# Side-chain swaps in a minibinder for a TfoX/Sxy family protein

The target is a TfoX/Sxy family protein from a Deltaproteobacteria bacterium.

Target sequence: MSHLDEGVVGRYALPGSDHTAWKPAPPDLVSLFDRVVPADPAVERRKMFGYPAVFVKGHMFAGLHEDRLVLRLGGDALAEVKQRGAQDFEPMPGRPMKGWVVVPRDVLADVGLTGRWITRALRHVSQMPPKVKRPKAKKTATRRPR

Starting binder: QPMAEREFKRFMRRRFPREFREYEREMRRIRRETGEPGGEAAQRAFNRFMERAIDLEPERQDRLNQ

Here is the predicted structure of the unmutated complex.
């Protein structure tokens, strides 16, 4: 396996650690995320597929996936972040999610800038109508299947 | 890639079994009708599934935490 072969066939099998599961987010990235999430009381912190994520009005606007920070943007903000080098978010290779981007690494290195982009995602998603959730009926033990 | 895709599918089948089964049927239909598993129709089907899964995850997380 020379480096020339790697250049020609660089899309072959992933490294062994990637083959077992989605990688956990690095602790430094988790700490960054915790630091830059807006302190707005409308923001809810949840897990999305096991990763830290934030929601407003029932809509996700930012979260972690493996070693990436992803944001939901639209309009001018989406165009601007792509001009800064953001790539589409692909939770599965070859399958981008519309409106979702990966924050570029040079932006992540700047805590203030990262925070400003997350705030723009919050603003974008805050303009959406609140999600109509199924009414939260109190669950009784007699209704829960085991 | 095959392992990453397999793990993605395993997770989604477990967490969103009805929604993922519907997505898989749609993808089979698209492959039959268009021959383009990476084309626009396939991309739209994937986006619909992922948007649905993101919509459902907080509700399912709430049930798991109760």
């Amino acid at each position: 396996m020379s480096h020339l072969d790697e250049g020609v066939v660089g899309r072959y099998a992933l490294p062994g650690s990637d083959h077992t599961a989605w990688k956990p987010a690095p602790p430094d990235l988790v700490s960054l995320f915790d630091r830059v999430v807006p302190a707005d009381p409308a923001v809810e912190r949840r897990k999305m597929f096991g990763y830290p994520a934030v929601f407003v009005k029932g809509h996700m606007f930012a979260g972690l996936h493996e070693d990436r920070l992803v944001l939901r943007l639209g309009g001018d903000a989406l165009a601007e972040v792509k001009q800064r080098g953001a790539q589409d978010f692909e939770p599965m290779p070859g399958r981008p999610m519309k409106g979702w981007v990966v924050v570029p690494r040079d932006v992540l290195a700047d805590v203030g800038l990262t925070g400003r982009w997350i705030t723009r995602a919050l603003r974008h998603v805050s303009q959406m109508p609140p999600k109509v959730k199924r009414p939260k009926a109190k669950k009784t033990a007699t209704r829960r299947p085991r | 890639q095959p392992m990453a895709e397999r793990e993605f599918k395993r997770f989604m089948r477990r967490r969103f079994p009805r929604e993922f089964r519907e997505y898989e049927r749609e993808m089979r239909r698209i492959r039959r009708e268009t021959g383009e598993p990476g084309g626009e129709a396939a991309q739209r089907a994937f986006n619909r599934f992922m948007e649905r899964a993101i919509d459902l995850e907080p509700e399912r997380q709430d049930r798991l935490n109760q």

All structures, and the effects of all swaps, are computed predictions rather than measurements.

## The helical faces and the loop near target Arg95

Binder Phe11 rests against target Trp22 and Phe49, Asp55 and Asp62 form salt bridges with target Lys131 and Arg46, and Gln61 has no stable partner. What follows from swapping Phe11 to Glu, Asp55 to Trp, Gln61 to Tyr and Asp62 to Gln?

The combination is predicted to be strongly deleterious, and the binder cannot be placed reliably. Putting a charge against aromatic rings while removing salt bridges is a plausible cause, though no single swap can be blamed. The starting design remains the baseline.

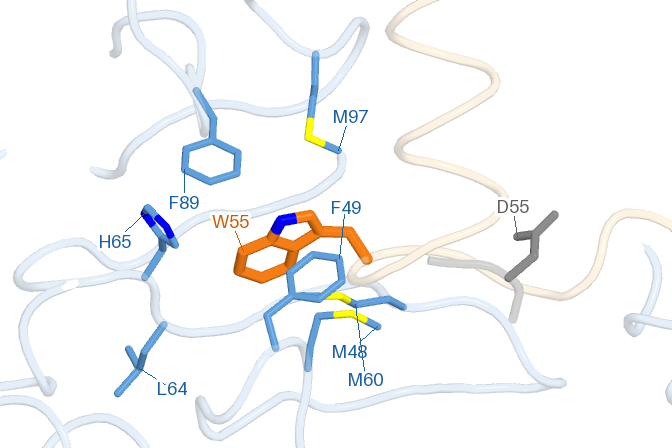
Asp55 to Trp, overlaid on the earlier pose, with the old side chain gray, the new one orange and target residues, including Met48, Phe49 and Met60, blue. The close-ups each come from a single predicted structure, whose polar contacts are dashed; the text follows the consensus of the predictions, so the two can differ.

What if binder Asp55 to Gln is the only swap, removing the charge that pairs with target Lys131?

It is predicted to be neutral and is not kept. Gln55 still lies against Lys131, so the salt bridge itself seems to contribute little.

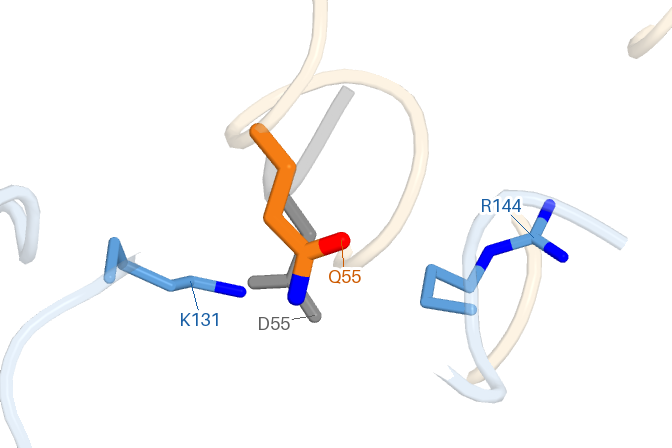
Asp55 to Gln, with target Lys131 and Arg144.

Gly38, in a binder loop, only grazes target Arg95. How does Gly38 to Trp fare?

The prediction is neutral, and the baseline stands. The ring leans on Arg95 and the pose shifts, bringing binder Asn47 against target Met97 and Lys98 and pairing binder Glu51 with target Arg72. Binder Pro37 loses its backbone hydrogen bond to Arg95, so gains and losses may cancel.

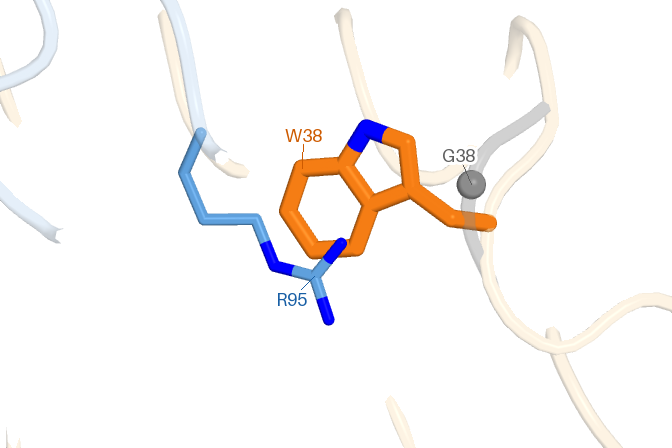
Gly38 to Trp beside target Arg95, with the old binder overlaid on the new pose.

Binder Phe8 sits among target Trp22, Pro91 and Met92, and Met50 meets target Pro91 and Met97. Binder Gln43 and Glu57 hydrogen-bond to the target backbone at Pro96 and Phe49. What comes of Phe8 to Leu, Gln43 to Met, Met50 to Ser and Glu57 to Lys?

This round is predicted to be strongly deleterious and is discarded. No dependable pose emerges. Smaller side chains at 8 and 50 could leave hydrophobic surface uncovered, but the other swaps may matter too.

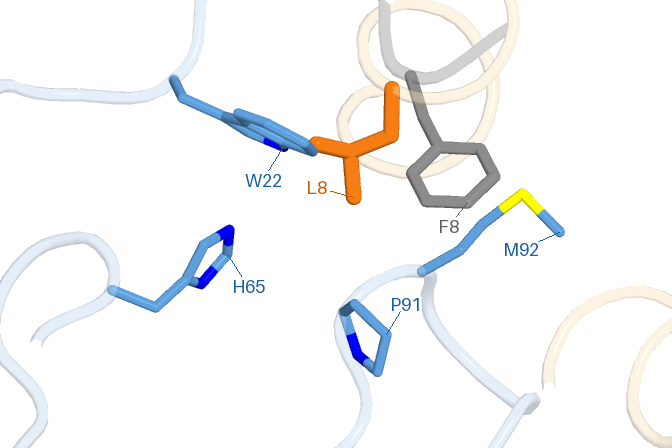
Phe8 to Leu, overlaid on the earlier pose, with target Trp22, His65, Pro91 and Met92.

Binder Gln61 makes no lasting contact with the target. Does Gln61 to His matter?

The swap is predicted to be neutral, so Gln stays. Although the pose shifts, histidine finds no partner either, which probably explains the indifference.

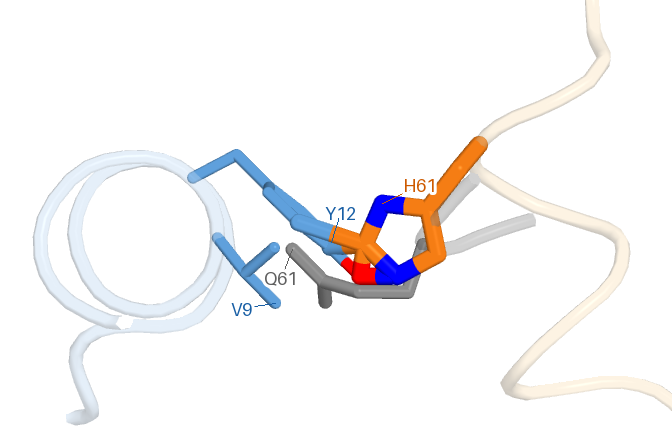
Gln61 to His, with target Val9 and Tyr12 and the old binder overlaid on the new pose.

## Around target Pro96, Phe49 and Trp22

Gln43, on the binder's third helix, touches target Pro96 and hydrogen-bonds to its backbone. What does Gln43 to Leu do?

It is predicted to be strongly beneficial, and Leu43 enters the baseline. Leucine keeps the contact with Pro96, while binder Asn47 takes over hydrogen bonding to that backbone. The likely advantage is a division of labour: a nonpolar side chain covers the proline ring, and a neighbour one turn away satisfies the polar backbone.

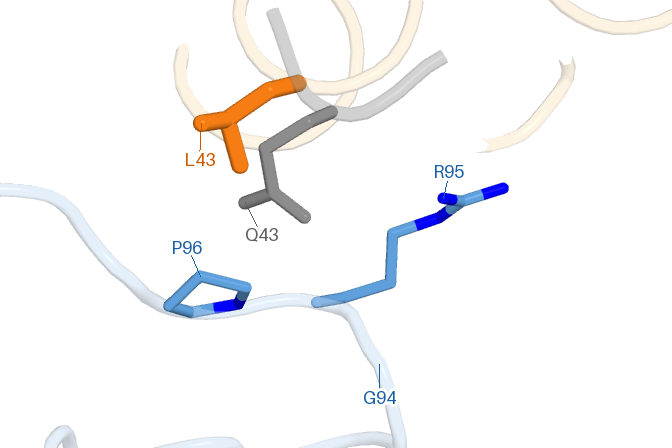
Gln43 to Leu, with target Gly94, Arg95 and Pro96.

Binder Glu57 lies along target Met48 and Phe49 and hydrogen-bonds to the Phe49 backbone. What does Glu57 to Leu do?

This swap is predicted to be deleterious and is dropped. Leucine touches the same residues but cannot make the hydrogen bond. Binder Ala4, Phe16 and Pro58 also lose contact with target Pro93, Phe49 and Met48, respectively, suggesting that the bond helps seat this baseline.

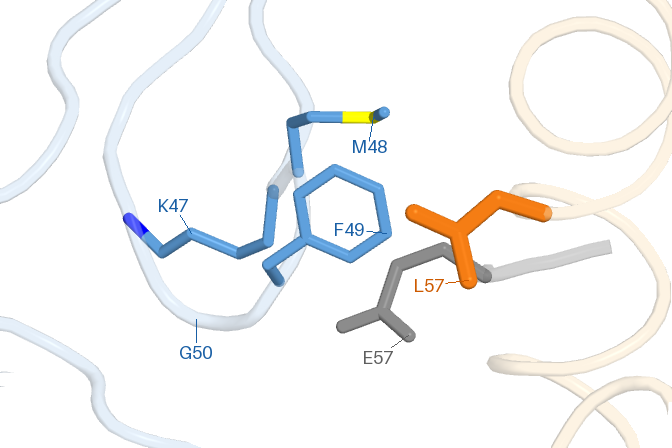
Glu57 to Leu, with target Lys47, Met48, Phe49 and Gly50.

Binder Gly38 still only brushes target Arg95. How about Gly38 to Asn?

The predicted effect is neutral, and Gly stays. Asn38 hydrogen-bonds to Arg95, but an exposed bond competes with water and may be worth little. Neither Trp nor Asn gains anything overall by reaching this arginine.

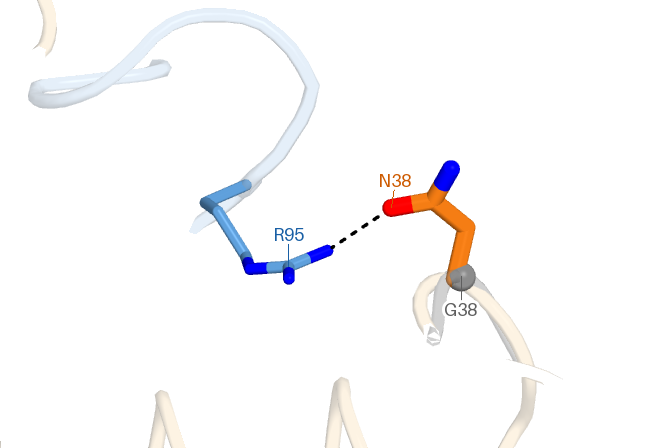
Gly38 to Asn beside target Arg95, with the old binder overlaid on the new pose.

Binder Glu7 touches target Ala21, Phe8 nestles among target Trp22, Pro91 and Met92, Ala42 grazes target Arg95, and Asp55 pairs with target Lys131. What results from Glu7 to Asp, Phe8 to Glu, Ala42 to Gly and Asp55 to Ser?

Together they are predicted to be strongly deleterious, and none is kept. Asp7 retains its contact, Gly42 has none, and Ser55 scarcely reaches Lys131. Glu8 hydrogen-bonds to target Trp22 but leaves Pro91. A charge in this nonpolar patch is a reasonable suspect, although glycine may also weaken the third helix.

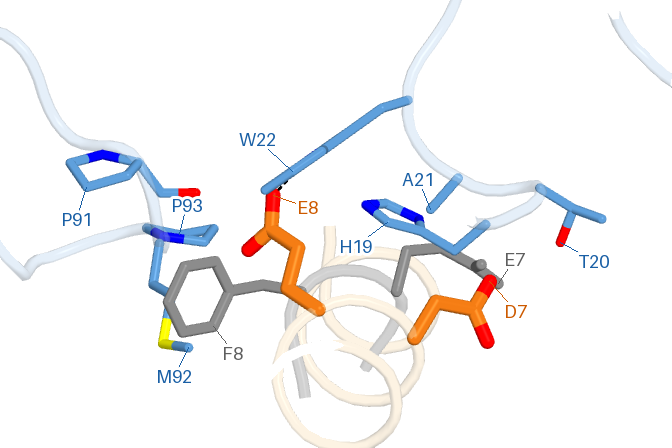
Phe8 to Glu and Glu7 to Asp, with target residues including Ala21, Trp22, Pro91 and Met92.

Binder Ala4 meets target Pro93, Pro37 and Ala42 border target Arg95, and Asn47 hydrogen-bonds to the target backbone at Pro96 and Lys98. How do Ala4 to Leu, Pro37 to His, Ala42 to Tyr and Asn47 to Lys fare?

They are predicted to be deleterious, leaving the baseline unchanged. Lys47 keeps only the bond to Lys98, Leu4 makes only glancing contacts, and His37 and Tyr42 find no partner. In the shifted pose, binder Phe8 leaves target Pro91 and Phe11 leaves target Trp22. These losses apparently outweigh new polar contacts elsewhere.

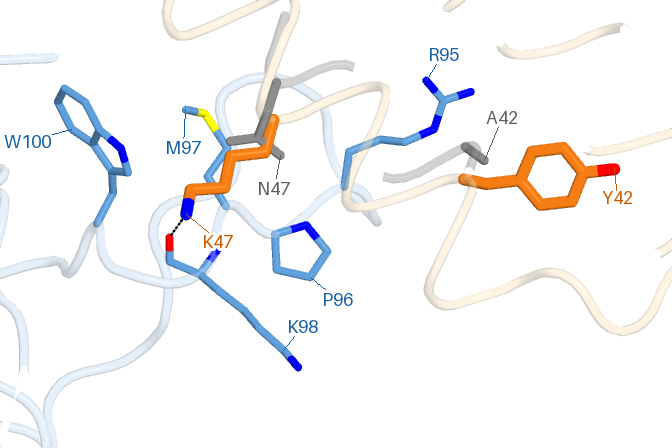
Asn47 to Lys and Ala42 to Tyr, with target Arg95 through Lys98 and Trp100.

Binder Tyr23 skims target Met92 and Arg95, Leu43 covers target Pro96, Asn47 bonds to the nearby target backbone, and Arg60 is free. What about Tyr23 to Phe, Leu43 to Gln, Asn47 to Asp and Arg60 to Leu?

The set is predicted to be strongly deleterious and is rejected. Gln43 regains its backbone bond, Asp47 hardly reaches Pro96, and Phe23 and Leu60 have no stable contacts. Undoing the earlier gain at 43 probably explains part of the drop. Aspartate also lacks asparagine's ability to donate a hydrogen bond to a backbone carbonyl.

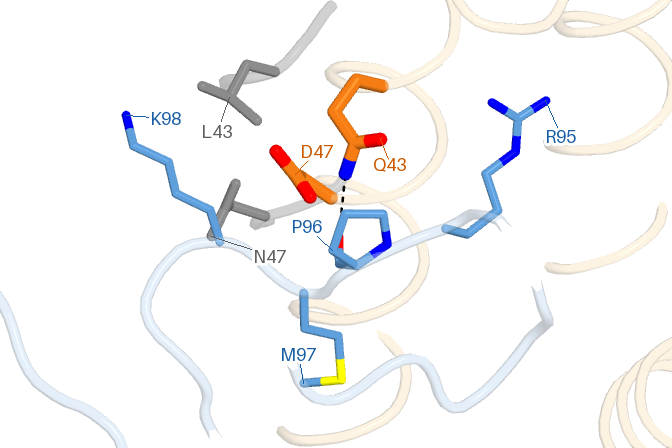
Asn47 to Asp and Leu43 to Gln, with target Arg95 through Lys98.

## The first helix and its adjoining loop

Binder Phe16 rests on target Phe49. What is the effect of Phe16 to Trp?

It is predicted to be neutral and is not carried forward. The larger ring also reaches target Met48, but binder Glu57 loses both its packing and its hydrogen bond with Phe49, perhaps an even trade.

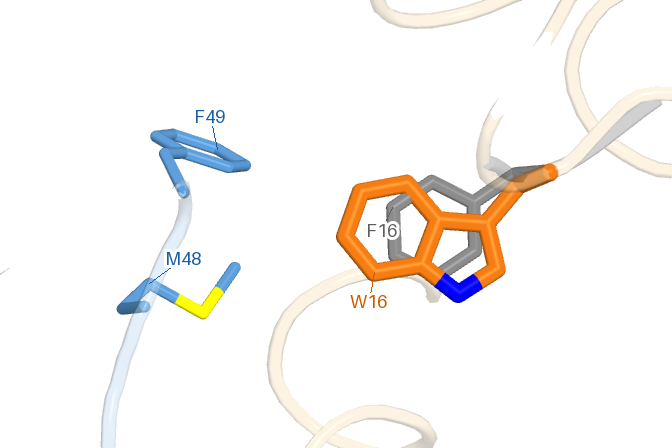
Phe16 to Trp, with target Met48 and Phe49 and the old binder overlaid on the new pose.

Binder Glu5 touches target Met92, and Phe11 contacts target Thr20, Trp22 and Phe49. Binder Asn47 and Glu57 both hydrogen-bond to the target backbone. What follows from Glu5 to Trp, Phe11 to Trp, Asn47 to Asp and Glu57 to Ile?

The outcome is predicted to be strongly deleterious, and the baseline holds. With no trustworthy pose, any explanation is tentative: the bulky rings may crowd the first helix while the other swaps remove backbone bonds.

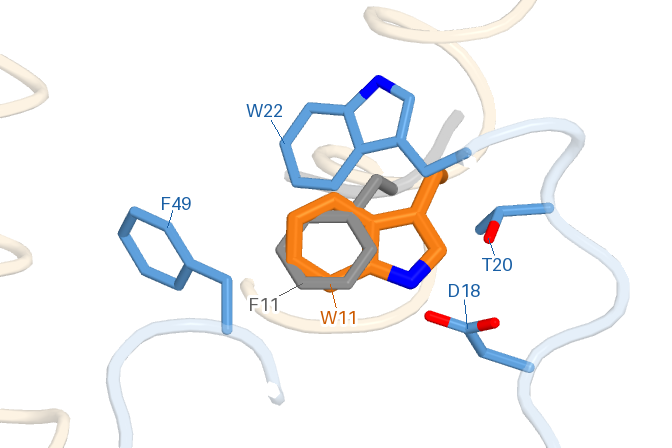
Phe11 to Trp, overlaid on the earlier pose, with target Asp18, Thr20, Trp22 and Phe49.

Binder Arg14 just reaches target His19. Does Arg14 to Phe make a difference?

The prediction is neutral, so Arg remains. The ring finds target Tyr12, a gain possibly offset as binder Ile54 leaves target Met60 and Pro58 leaves target Met48.

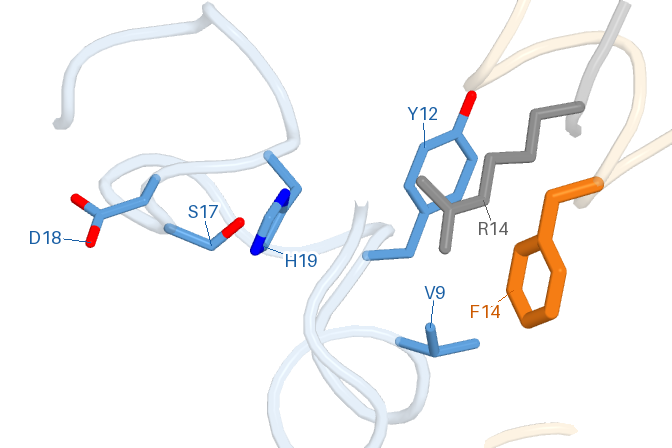
Arg14 to Phe, with target residues including Tyr12, Asp18 and His19.

Binder Glu5 lies against target Met92. How does Glu5 to Leu turn out?

Leucine is predicted to be deleterious and is set aside. It still touches Met92, while binder Ala4 loses target Pro93 and Pro58 loses target Met48. Those small changes do not clearly explain the result.

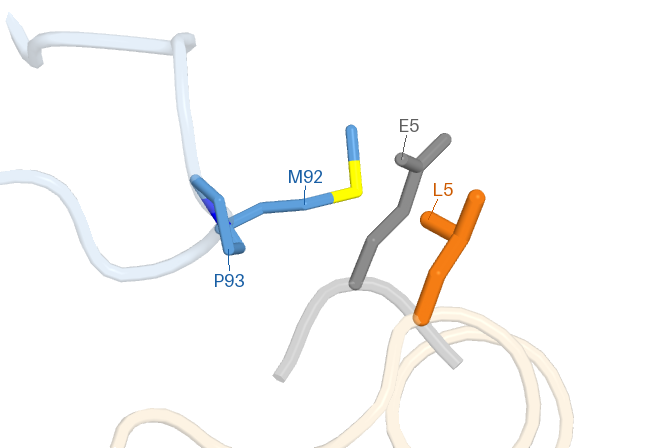
Glu5 to Leu, with target Met92 and Pro93.

## The target's strands and the binder's N-terminal end

Pro58, in the binder's third helix, contacts target Met48. What happens with Pro58 to Val?

The swap is predicted to be beneficial, and Val58 joins Leu43 in the baseline. Valine spans target Arg46, Met48 and Phe55, and binder Gln61 gains hydrogen bonds to target Arg46 and the Lys47 backbone. Broader coverage of the strands seems to outweigh the losses, which include binder Glu57's bond to target Phe49. Replacing proline also restores a backbone NH, which may ease the helix.

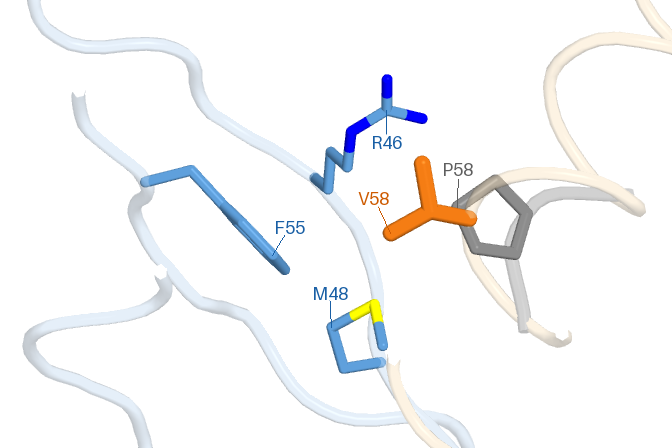
Pro58 to Val, with target Arg46, Met48 and Phe55 and the old binder overlaid on the new pose.

Binder Met3 has no regular partner on the target. What does Met3 to Ser change?

It is predicted to be neutral, and the baseline is unaltered. Serine makes no stable contact either, as expected of a position facing solvent.

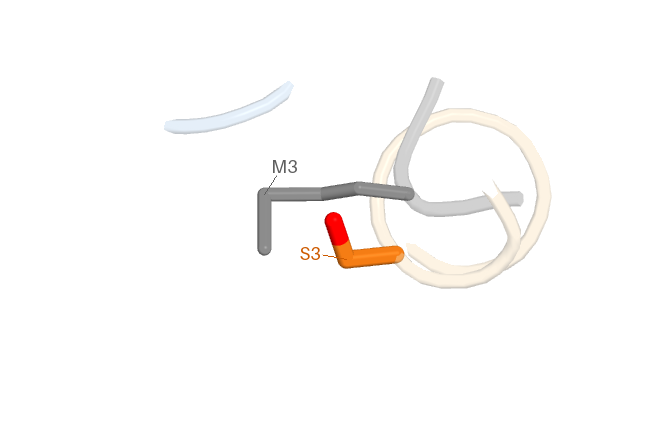
Met3 to Ser, with no target residue near enough to draw.

Binder Glu57 rests against target Met48 and Phe49. How does Glu57 to Leu fare alongside Val58?

Here it is predicted to be neutral, and Glu stays. Leucine preserves both contacts. The backbone hydrogen bond is already absent from this baseline, which may be why a previously costly swap now carries no penalty.

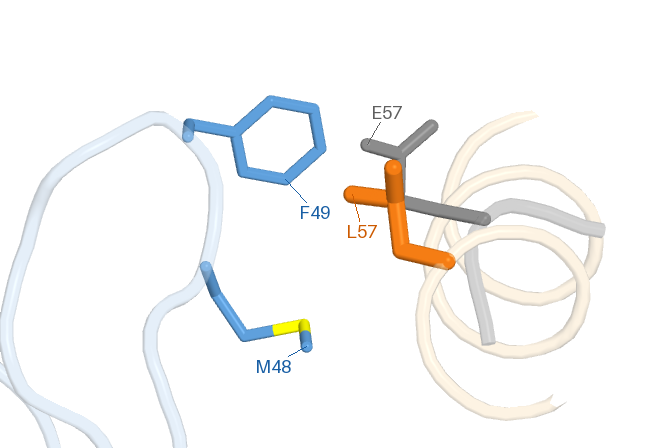
Glu57 to Leu, with target Met48 and Phe49.

Binder Pro2 and Met3 lack stable contacts, Glu7 touches target Ala21, and Phe16 meets target Phe49. What comes of Pro2 to Ser, Met3 to Ser, Glu7 to Ala and Phe16 to Val?

The combination is predicted to be beneficial, and all four swaps are kept. The serines graze target Pro93 and His19, while Val16 loses contact. Ala7 fits against target Thr20 and Ala21, and binder Arg6 and Arg10 also engage Thr20. Binder Glu57 recovers its bond to target Phe49 as binder Gln61 loses its own bonds. The small alanine may let the helix approach more closely, but its contribution is not isolated.

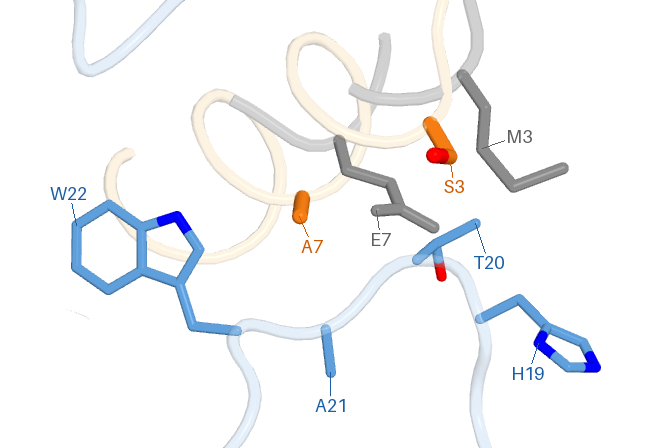
Glu7 to Ala and Met3 to Ser, with target His19, Thr20, Ala21 and Trp22.

## The whole interface

The best design of the series carries Pro2 to Ser, Met3 to Ser, Glu7 to Ala, Phe16 to Val, Gln43 to Leu and Pro58 to Val. Together these are predicted to be strongly beneficial relative to the start, and the interface is modelled with confidence.

Final binder: QSSAERAFKRFMRRRVPREFREYEREMRRIRRETGEPGGEAALRAFNRFMERAIDLEVERQDRLNQ

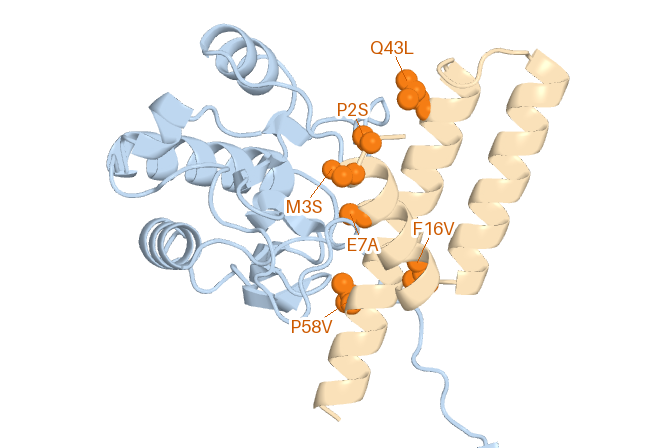
The final complex, with the target pale blue, the binder pale orange and side chains that differ from the start as orange spheres.

The predictions favor nonpolar packing supported by hydrogen bonds to the target backbone. The clearest preferences are for aliphatic side chains: Leu at binder position 43 against target Pro96, and Val at 58 against target Arg46, Met48 and Phe55. Grouped swaps suggest, less firmly, keeping binder Phe8 and Phe11 around target Trp22, Asn47 for the target backbone at Pro96 and Lys98, and a small residue at 7 beside target Thr20. Binder Phe46 and Ile54 also supply hydrophobic contacts, though neither is varied.

The predictions disfavor Leu at binder position 5, Leu at 57 when it costs the bond to target Phe49, and combinations that place acidic residues at 8, 11 or 47. They offer little reward for extra contacts from positions 14, 16 and 38, or for the charge at 55.